User: How does a small helical binder grip a surface where greasy side chains lie among charged and polar ones? My target is a CinA family protein from Aliikangiella, possibly a single domain.

Target: MQKIVSQLSVRLIFKQLKVATVESCTGGFIGKALTDQAGSSQWFAGGLITYTNESKTQLADVAPDLIEKYGAVSLEVADAMARGAQRHFPGCVSVAVTGVAGPDGGTPDKPVGTVCIATCLNGRVNAKKFLFEGNREQVRESTVDQALEMVLADIEKK

Starting minibinder: FEELLEEIKRRVPGLELTTENLRLLRRAYEIFRRSGENDALFMEAVLEQAREIRDEARRRRARQ

The two are predicted to dock like this:
Amino acid sequence: MQKIVSQLSVRLIFKQLKVATVESCTGGFIGKALTDQAGSSQWFAGGLITYTNESKTQLADVAPDLIEKYGAVSLEVADAMARGAQRHFPGCVSVAVTGVAGPDGGTPDKPVGTVCIATCLNGRVNAKKFLFEGNREQVRESTVDQALEMVLADIEKK
Amino acid sequence: FEELLEEIKRRVPGLELTTENLRLLRRAYEIFRRSGENDALFMEAVLEQAREIRDEARRRRARQ
Repeated sequence: MQKIVSQLSVRLIFKQLKVATVESCTGGFIGKALTDQAGSSQWFAGGLITYTNESKTQLADVAPDLIEKYGAVSLEVADAMARGAQRHFPGCVSVAVTGVAGPDGGTPDKPVGTVCIATCLNGRVNAKKFLFEGNREQVRESTVDQALEMVLADIEKK
Repeated sequence: FEELLEEIKRRVPGLELTTENLRLLRRAYEIFRRSGENDALFMEAVLEQAREIRDEARRRRARQ
């Protein structure tokens, strides 16, 4: 976690870019990781905590029909969350996470540990689905690590 | 800061820094020197950024 934040922070400074977050299952943990070090306003613009389905619509412009069709934990909803952040944080790279941290809430097709992560930069979205192992805190920590890795990979593209 | 620059240049041969790159590097240095606890992580992050600057310059030259 600390290593990826240090690398990402330096890269964001050189790119003159900031990160914006849209967090569900992590509850603010990505923002916390990005702001642990003093000076973080240089690489972190802000974020949305869209914990409920209603808040995903209200804050991140996620269409209610999209949530109904694909579920809140889906590539489609993660994509929409990352895109929705762009209205609030224009010019940033946004990262959105939605998942089942557990211990309850899993289904056969989306078991506990299922997390969808999407990044958006300049209209380009990259979204991936993961199945993380461990308890609730371990799933949330793995989500933070993977979200920051995806941001780093996205900003390194041309 | 000058000591940092000399170390970066030593460890990333062929690195050429523009005025803007130097400005951004100094900005990063000023932000991170207060951290204290992340000196090794900061150095590794800066070296990786320096390698990317050099590699991108090489890629641009190869494309022309």

Expert: It has to cover the hydrophobic groups while leaving the polar ones with partners or water. Every structure here is modeled and every binding outcome predicted, not measured. Each step is compared with the reference, the best design so far. Residues are the binder's unless I call them the target's.

User: Leu25 and Ile53 both rest against target Phe14. Should I expect Leu25 to Gln with Ile53 to Leu to leave binding intact, or change it?

Expert: Change it, much for the worse, in the prediction. No reliable binding arrangement emerges. Phe14 may need hydrophobic cover, but neither mutation is tested alone.

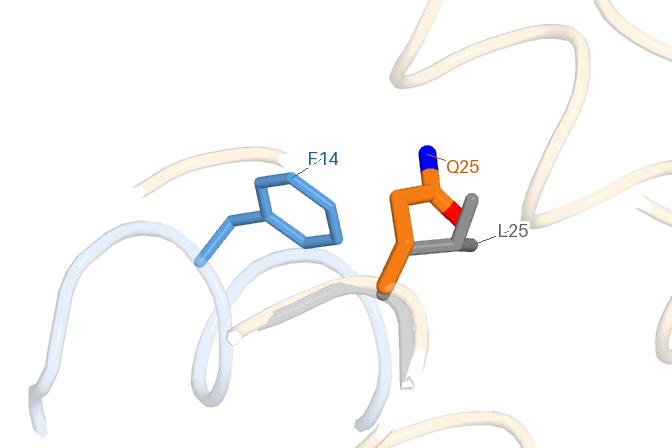
Leu25 to Gln beside target Phe14, with the old side chain gray, the new one orange and the target blue. In every panel, a dashed line is a polar contact in that particular model; a bond that most other predictions lack is treated as absent in the text.

User: Arg23 grazes target Gln16, and Phe32 lies against target Ser9, Val10 and Trp43. What does Arg23 to Tyr with Phe32 to Leu do to the interaction?

Expert: It loosens the predicted interaction greatly, leaving the binder's placement uncertain. Leucine may not fill the ring's space, though Tyr23 could also be responsible.

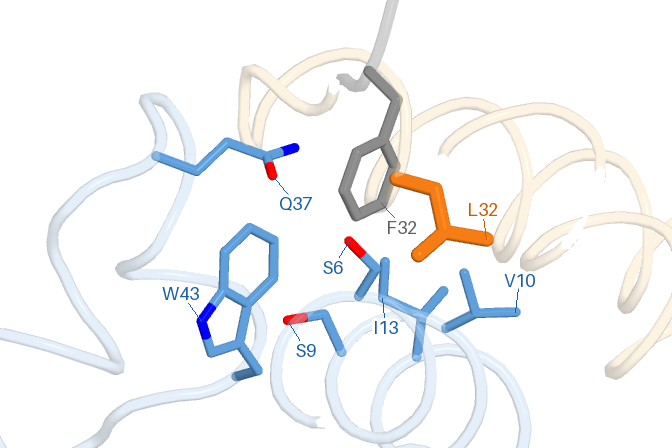
Phe32 to Leu, overlaid on the earlier pose, with target Ser6, Ser9, Val10, Ile13, Gln37 and Trp43.

User: Leu24 contacts target Phe14 and Gln16, while Glu48 brushes target Gln7 and Arg11. Does Leu24 to Phe with Glu48 to Leu help or hurt?

Expert: It hurts predicted binding. Phe24 keeps both partners, Leu48 meets target Gln7 and Glu37 reaches target Gln37, so the contacts don't explain the decline.

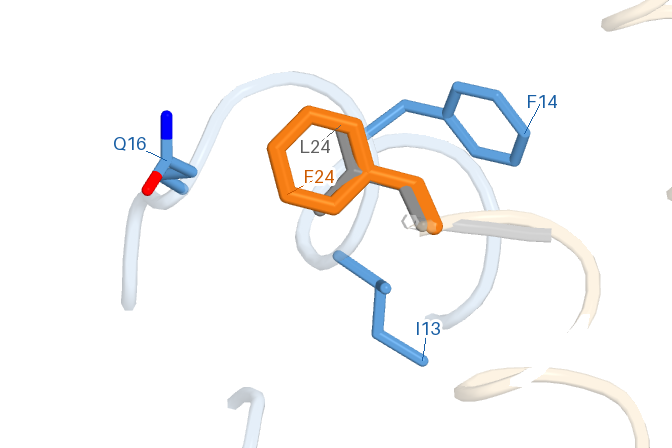
Leu24 to Phe beside target Ile13, Phe14 and Gln16.

User: Ala45, in the third helix, sits against target Gln7 and Val10. Would Ala45 to Val change binding?

Expert: Yes, for the worse, as modeled. Valine adds target Ser6, but Phe42 and Val46 lose target Val10, and Phe32 loses target Ser9. The extra bulk probably props the helices apart.

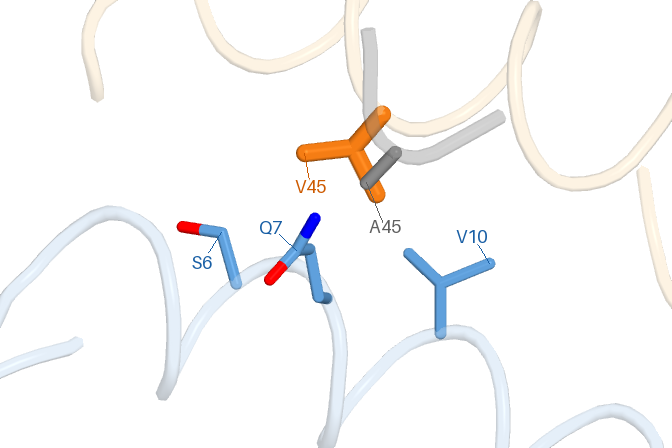
Ala45 to Val with target Ser6, Gln7 and Val10.

User: Gln49 touches target Val10 and Phe14 and hydrogen-bonds to target Arg11. Say what Gln49 to Val does, together with Arg23 to Leu near target Gln16.

Expert: Nothing notable; the predicted interaction holds. Val49 leans on target Arg11 and Phe14, perhaps offsetting the lost bond. Leu23 has no lasting contact, Phe32 loses target Ser9, and Val46 loses target Val10. The start remains the reference.

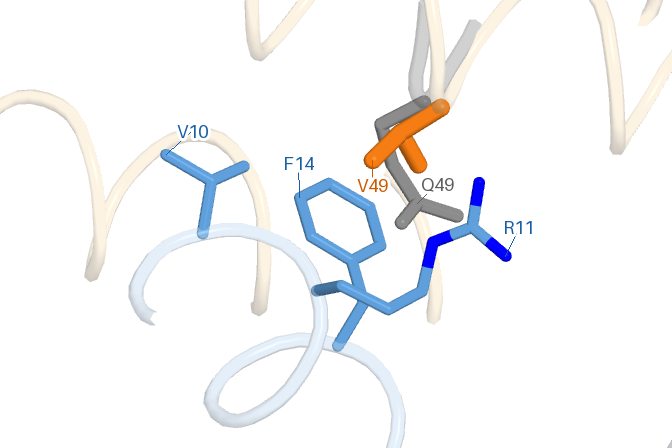
Gln49 to Val with target Val10, Arg11 and Phe14.

User: Glu37 lies in a loop, with no stable target contact. Does Glu37 to Gly help or hurt?

Expert: It helps predicted binding, and this becomes the reference. Glycine has no stable contact either, and Phe32 leaves target Ser9 and Val10, so contacts offer no explanation. Glycine may let the loop turn more easily.

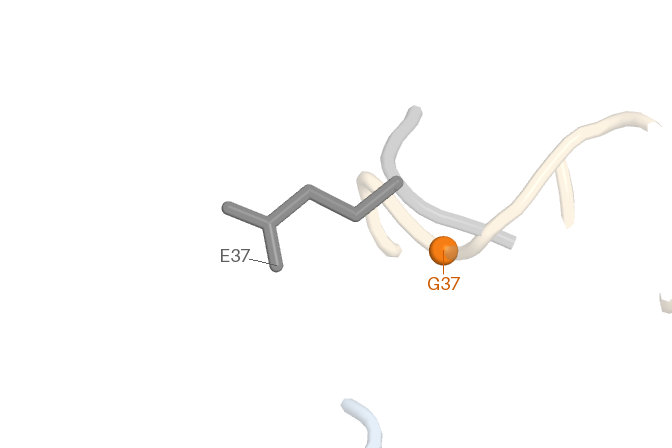
Glu37 to Gly, with the old binder overlaid on the new pose and no target residue near enough to draw.

User: Ser35, in the second helix, meets target Gln37 and Ala38. Should Ser35 to Val leave binding intact?

Expert: No, predicted binding is far worse. Valine keeps only Ala38, and Ile31 loses target Trp43. A branched, nonpolar group probably fits this edge less well than a small hydroxyl.

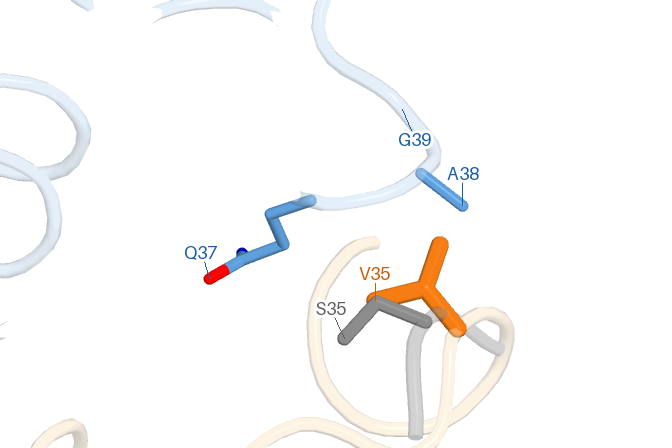
Ser35 to Val beside target Gln37, Ala38 and Gly39.

User: What does Leu24 to Asn do, where leucine covers target Phe14 and Gln16?

Expert: It loosens the modeled interaction, although Asn24 touches Phe14 and hydrogen-bonds to its backbone, and Arg27 gains target Ile13. These apparently cannot replace leucine's hydrophobic fit.

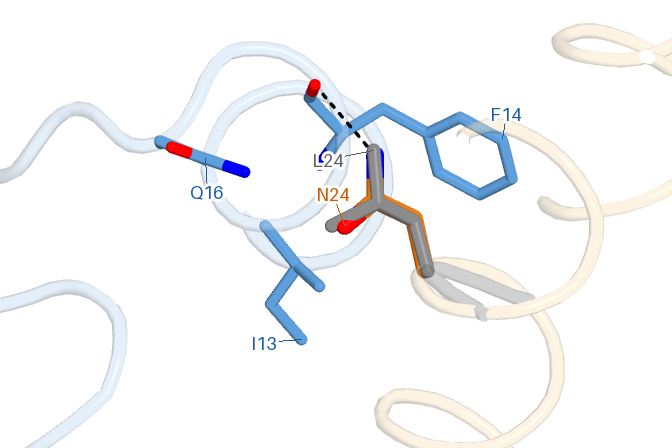
Leu24 to Asn with target Ile13, Phe14 and Gln16.

User: Gln49 lies across target Val10, Arg11 and Phe14, bonding to Arg11. Does Gln49 to Ala help or hurt?

Expert: Neither, by prediction, so the reference stays. Alanine still touches Arg11 and Phe14, Ala45 gains target Ser6, and Glu48 trades its salt bridge with target Arg11 for a backbone hydrogen bond. As with valine, the amide seems dispensable.

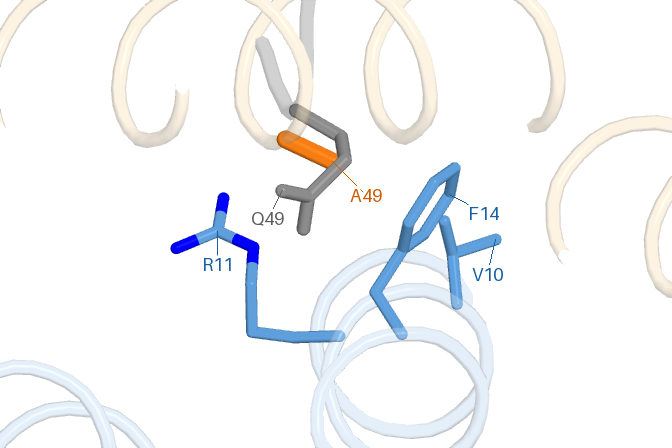
Gln49 to Ala with target Val10, Arg11 and Phe14.

User: Leu41 rests on target Gln2 and Lys3, and Glu44 forms a salt bridge with that lysine. Should I expect Leu41 to Ala with Glu44 to Met to change binding?

Expert: Expect a large change for the worse. Ala41 only skims target Ser6, Met44 hardly reaches target Lys3, and Val46 loses target Val10. Removing both packing and charge pairing probably unfastens this end of the helix.

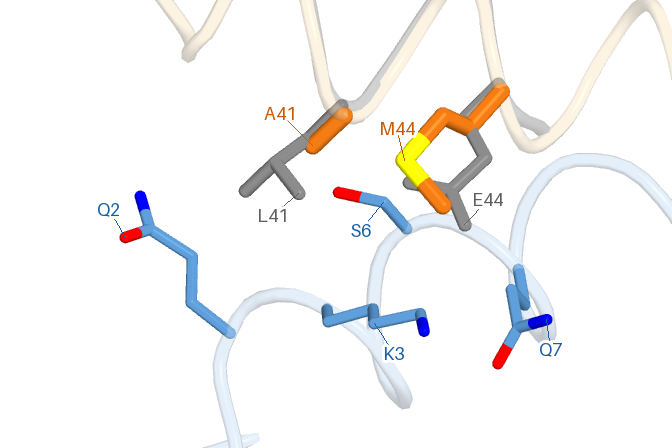
Leu41 to Ala and Glu44 to Met with target Gln2, Lys3, Ser6 and Gln7.

User: Say what Glu44 to Arg does alone, at that same bridge to target Lys3.

Expert: It loosens the predicted interaction. Arginine touches Lys3, bringing positive charges together, while Ala45 loses target Gln7 and Glu48 loses its bridge to target Arg11. Repulsion replacing attraction is the likely cause.

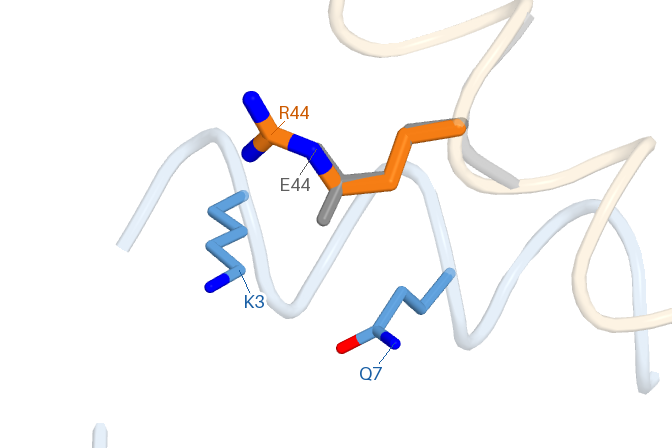
Glu44 to Arg beside target Lys3 and Gln7.

User: Ala28 contacts target Ile13, and Leu41 target Gln2 and Lys3. Does Ala28 to Val with Leu41 to Lys help or hurt?

Expert: It hurts, as computed. Val28 adds target Phe14, but Lys41 keeps only Lys3. Despite gains at target Ser6 and Gln7, Phe42 and Val46 leave target Val10, and Ser35 leaves target Gln37. Either added bulk or added charge could be shifting the binder.

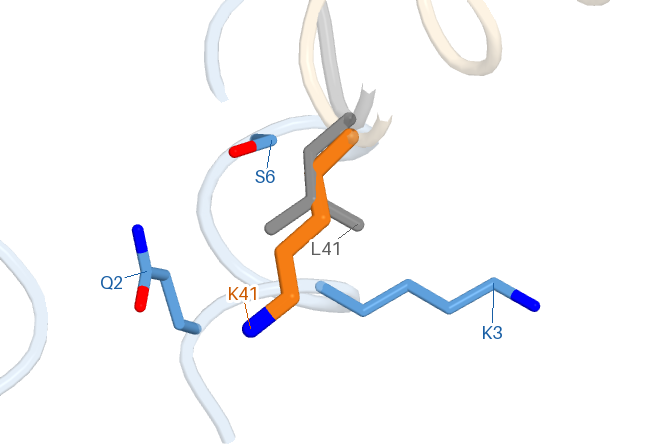
Leu41 to Lys with target Gln2, Lys3 and Ser6.

User: Glu48 pairs with target Arg11, which Gln49 also bonds to while touching target Val10 and Phe14. Would Glu48 to Arg with Gln49 to Asn leave binding intact?

Expert: No, the prediction is far worse, with no dependable model of the complex. Since position 49 tolerates alanine and valine, repulsion between Arg48 and target Arg11 is the likelier cause, though it isn't isolated.

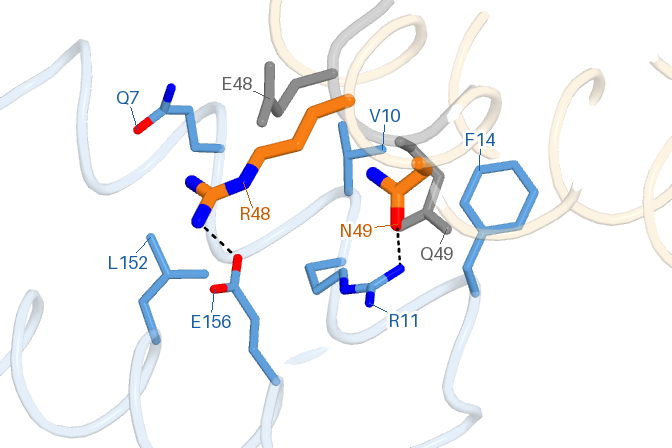
Glu48 to Arg and Gln49 to Asn with target residues including Gln7, Val10, Arg11 and Phe14.

User: Arg27 hydrogen-bonds to target Gln42, and Glu48 bridges to target Arg11. What does Arg27 to Lys with Glu48 to Asp do?

Expert: It tightens the predicted interaction, and both mutations join Gly37 in the reference. Lys27 keeps the bond and adds target Ile13, Asp48 makes a backbone hydrogen bond with Arg11, and Ala45 gains target Ser6. Smaller side chains of unchanged charge may seat better, but neither earns the credit alone.

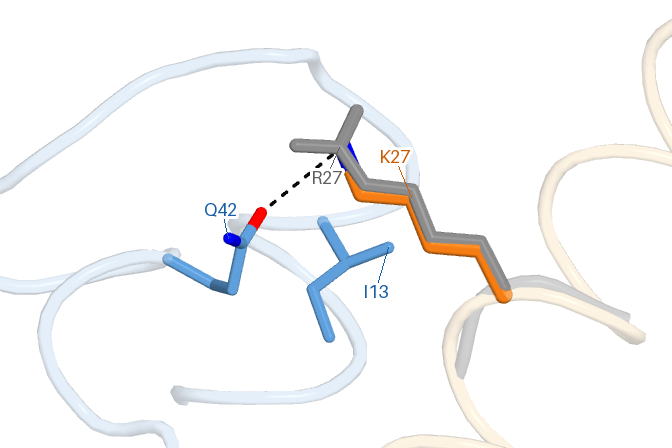
Arg27 to Lys beside target Ile13 and Gln42.

User: Leu4, in the first helix, has no persistent target contact, and Asn21 just brushes target Phe14. Does Leu4 to Phe with Asn21 to Glu help or hurt?

Expert: It helps in the prediction, and both are carried forward. Neither gains a contact, while Lys27's bond and Ile31's contact with target Gln42 disappear, and Ala28 loses target Ile13. The interface doesn't explain the gain; an effect on the binder's own fold is possible.

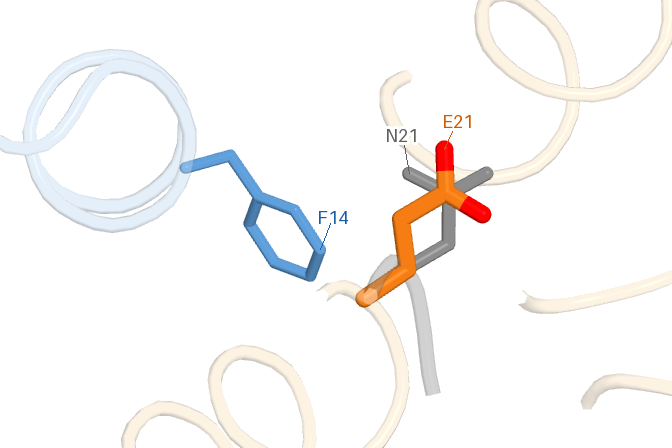
Asn21 to Glu beside target Phe14.

User: Leu24 still covers target Phe14 and Gln16, while Lys27 now grazes target Ile13 and Gln42. Should Leu24 to Glu with Lys27 to Ala change binding?

Expert: Yes, for the worse, as predicted. Glu24 touches Ile13 and Phe14 and bonds to Gln16, while Ala27 stays marginal. Arg23 and Asp48 lose hydrogen bonds to target Gln16 and Gln7, respectively. A charge may be costly on this hydrophobic patch, though Ala27 could contribute.

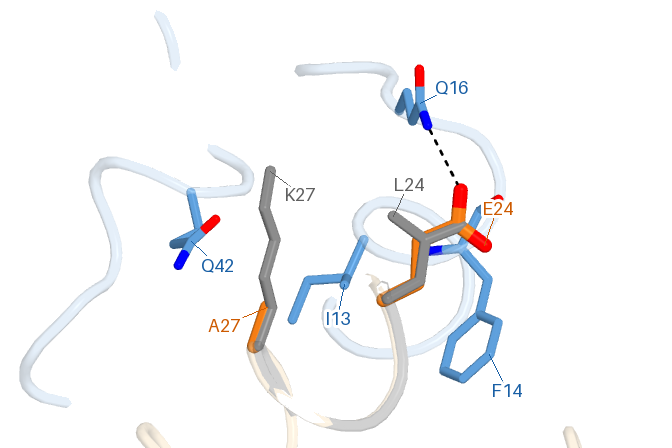
Leu24 to Glu and Lys27 to Ala with target Ile13, Phe14, Gln16 and Gln42.

User: Phe42 presses on target Val10. Say what Phe42 to Tyr does.

Expert: It loosens the computed interaction. Tyrosine keeps Val10 and adds target Ser6 and Gln37, and Leu24 gains target Ile13, but Asp48 loses its bond to target Gln7. Accommodating the hydroxyl may cost more than the new contacts return.

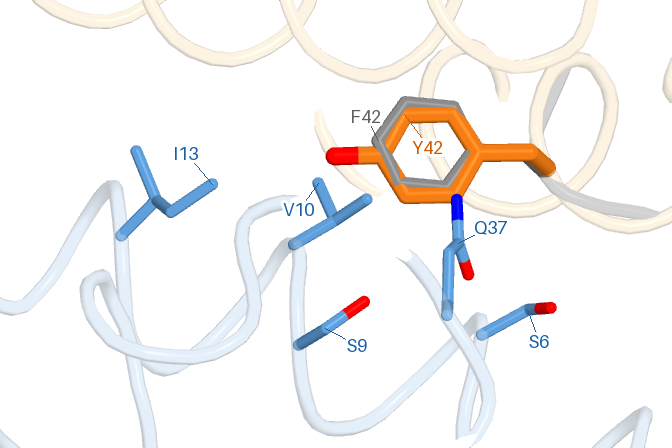
Phe42 to Tyr with target Ser6, Ser9, Val10, Ile13 and Gln37.

User: Which design is best overall?

Expert: The one combining Leu4 to Phe, Asn21 to Glu, Arg27 to Lys, Glu37 to Gly and Glu48 to Asp. Its predicted binding is far better than the start's, and its interface is modeled with confidence.

Final design: FEEFLEEIKRRVPGLELTTEELRLLRKAYEIFRRSGGNDALFMEAVLDQAREIRDEARRRRARQ

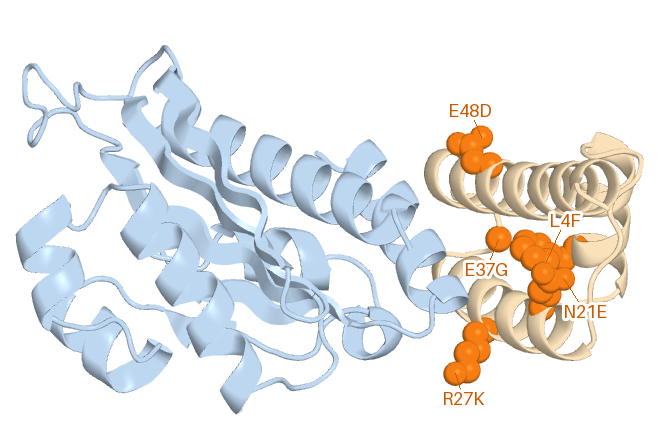
The final complex, with the target pale blue, the binder pale orange and side chains that differ from the start as orange spheres.

User: So what does this target want from a binder?

Expert: The predictions favor a hydrophobic center, with Leu24, Leu25 and Ile53 around target Phe14, Phe42, Val46 and a small Ala45 on target Val10, and Ile31 on target Trp43. Position 49 accepts glutamine, alanine or valine.

At the rim, they favor Leu41 against target Gln2 and Lys3, a small polar Ser35 bonding to target Gln37, and acids at 44 and 48, near target Lys3 and Arg11. Glu20 and Arg23 bond to target Gln16, and glycine suits the binder's loop at 37.

They disfavor positive charge at 44 and probably 48, extra bulk at 35 or 45, a hydroxyl on Phe42, and polar replacements for the leucines covering target Phe14.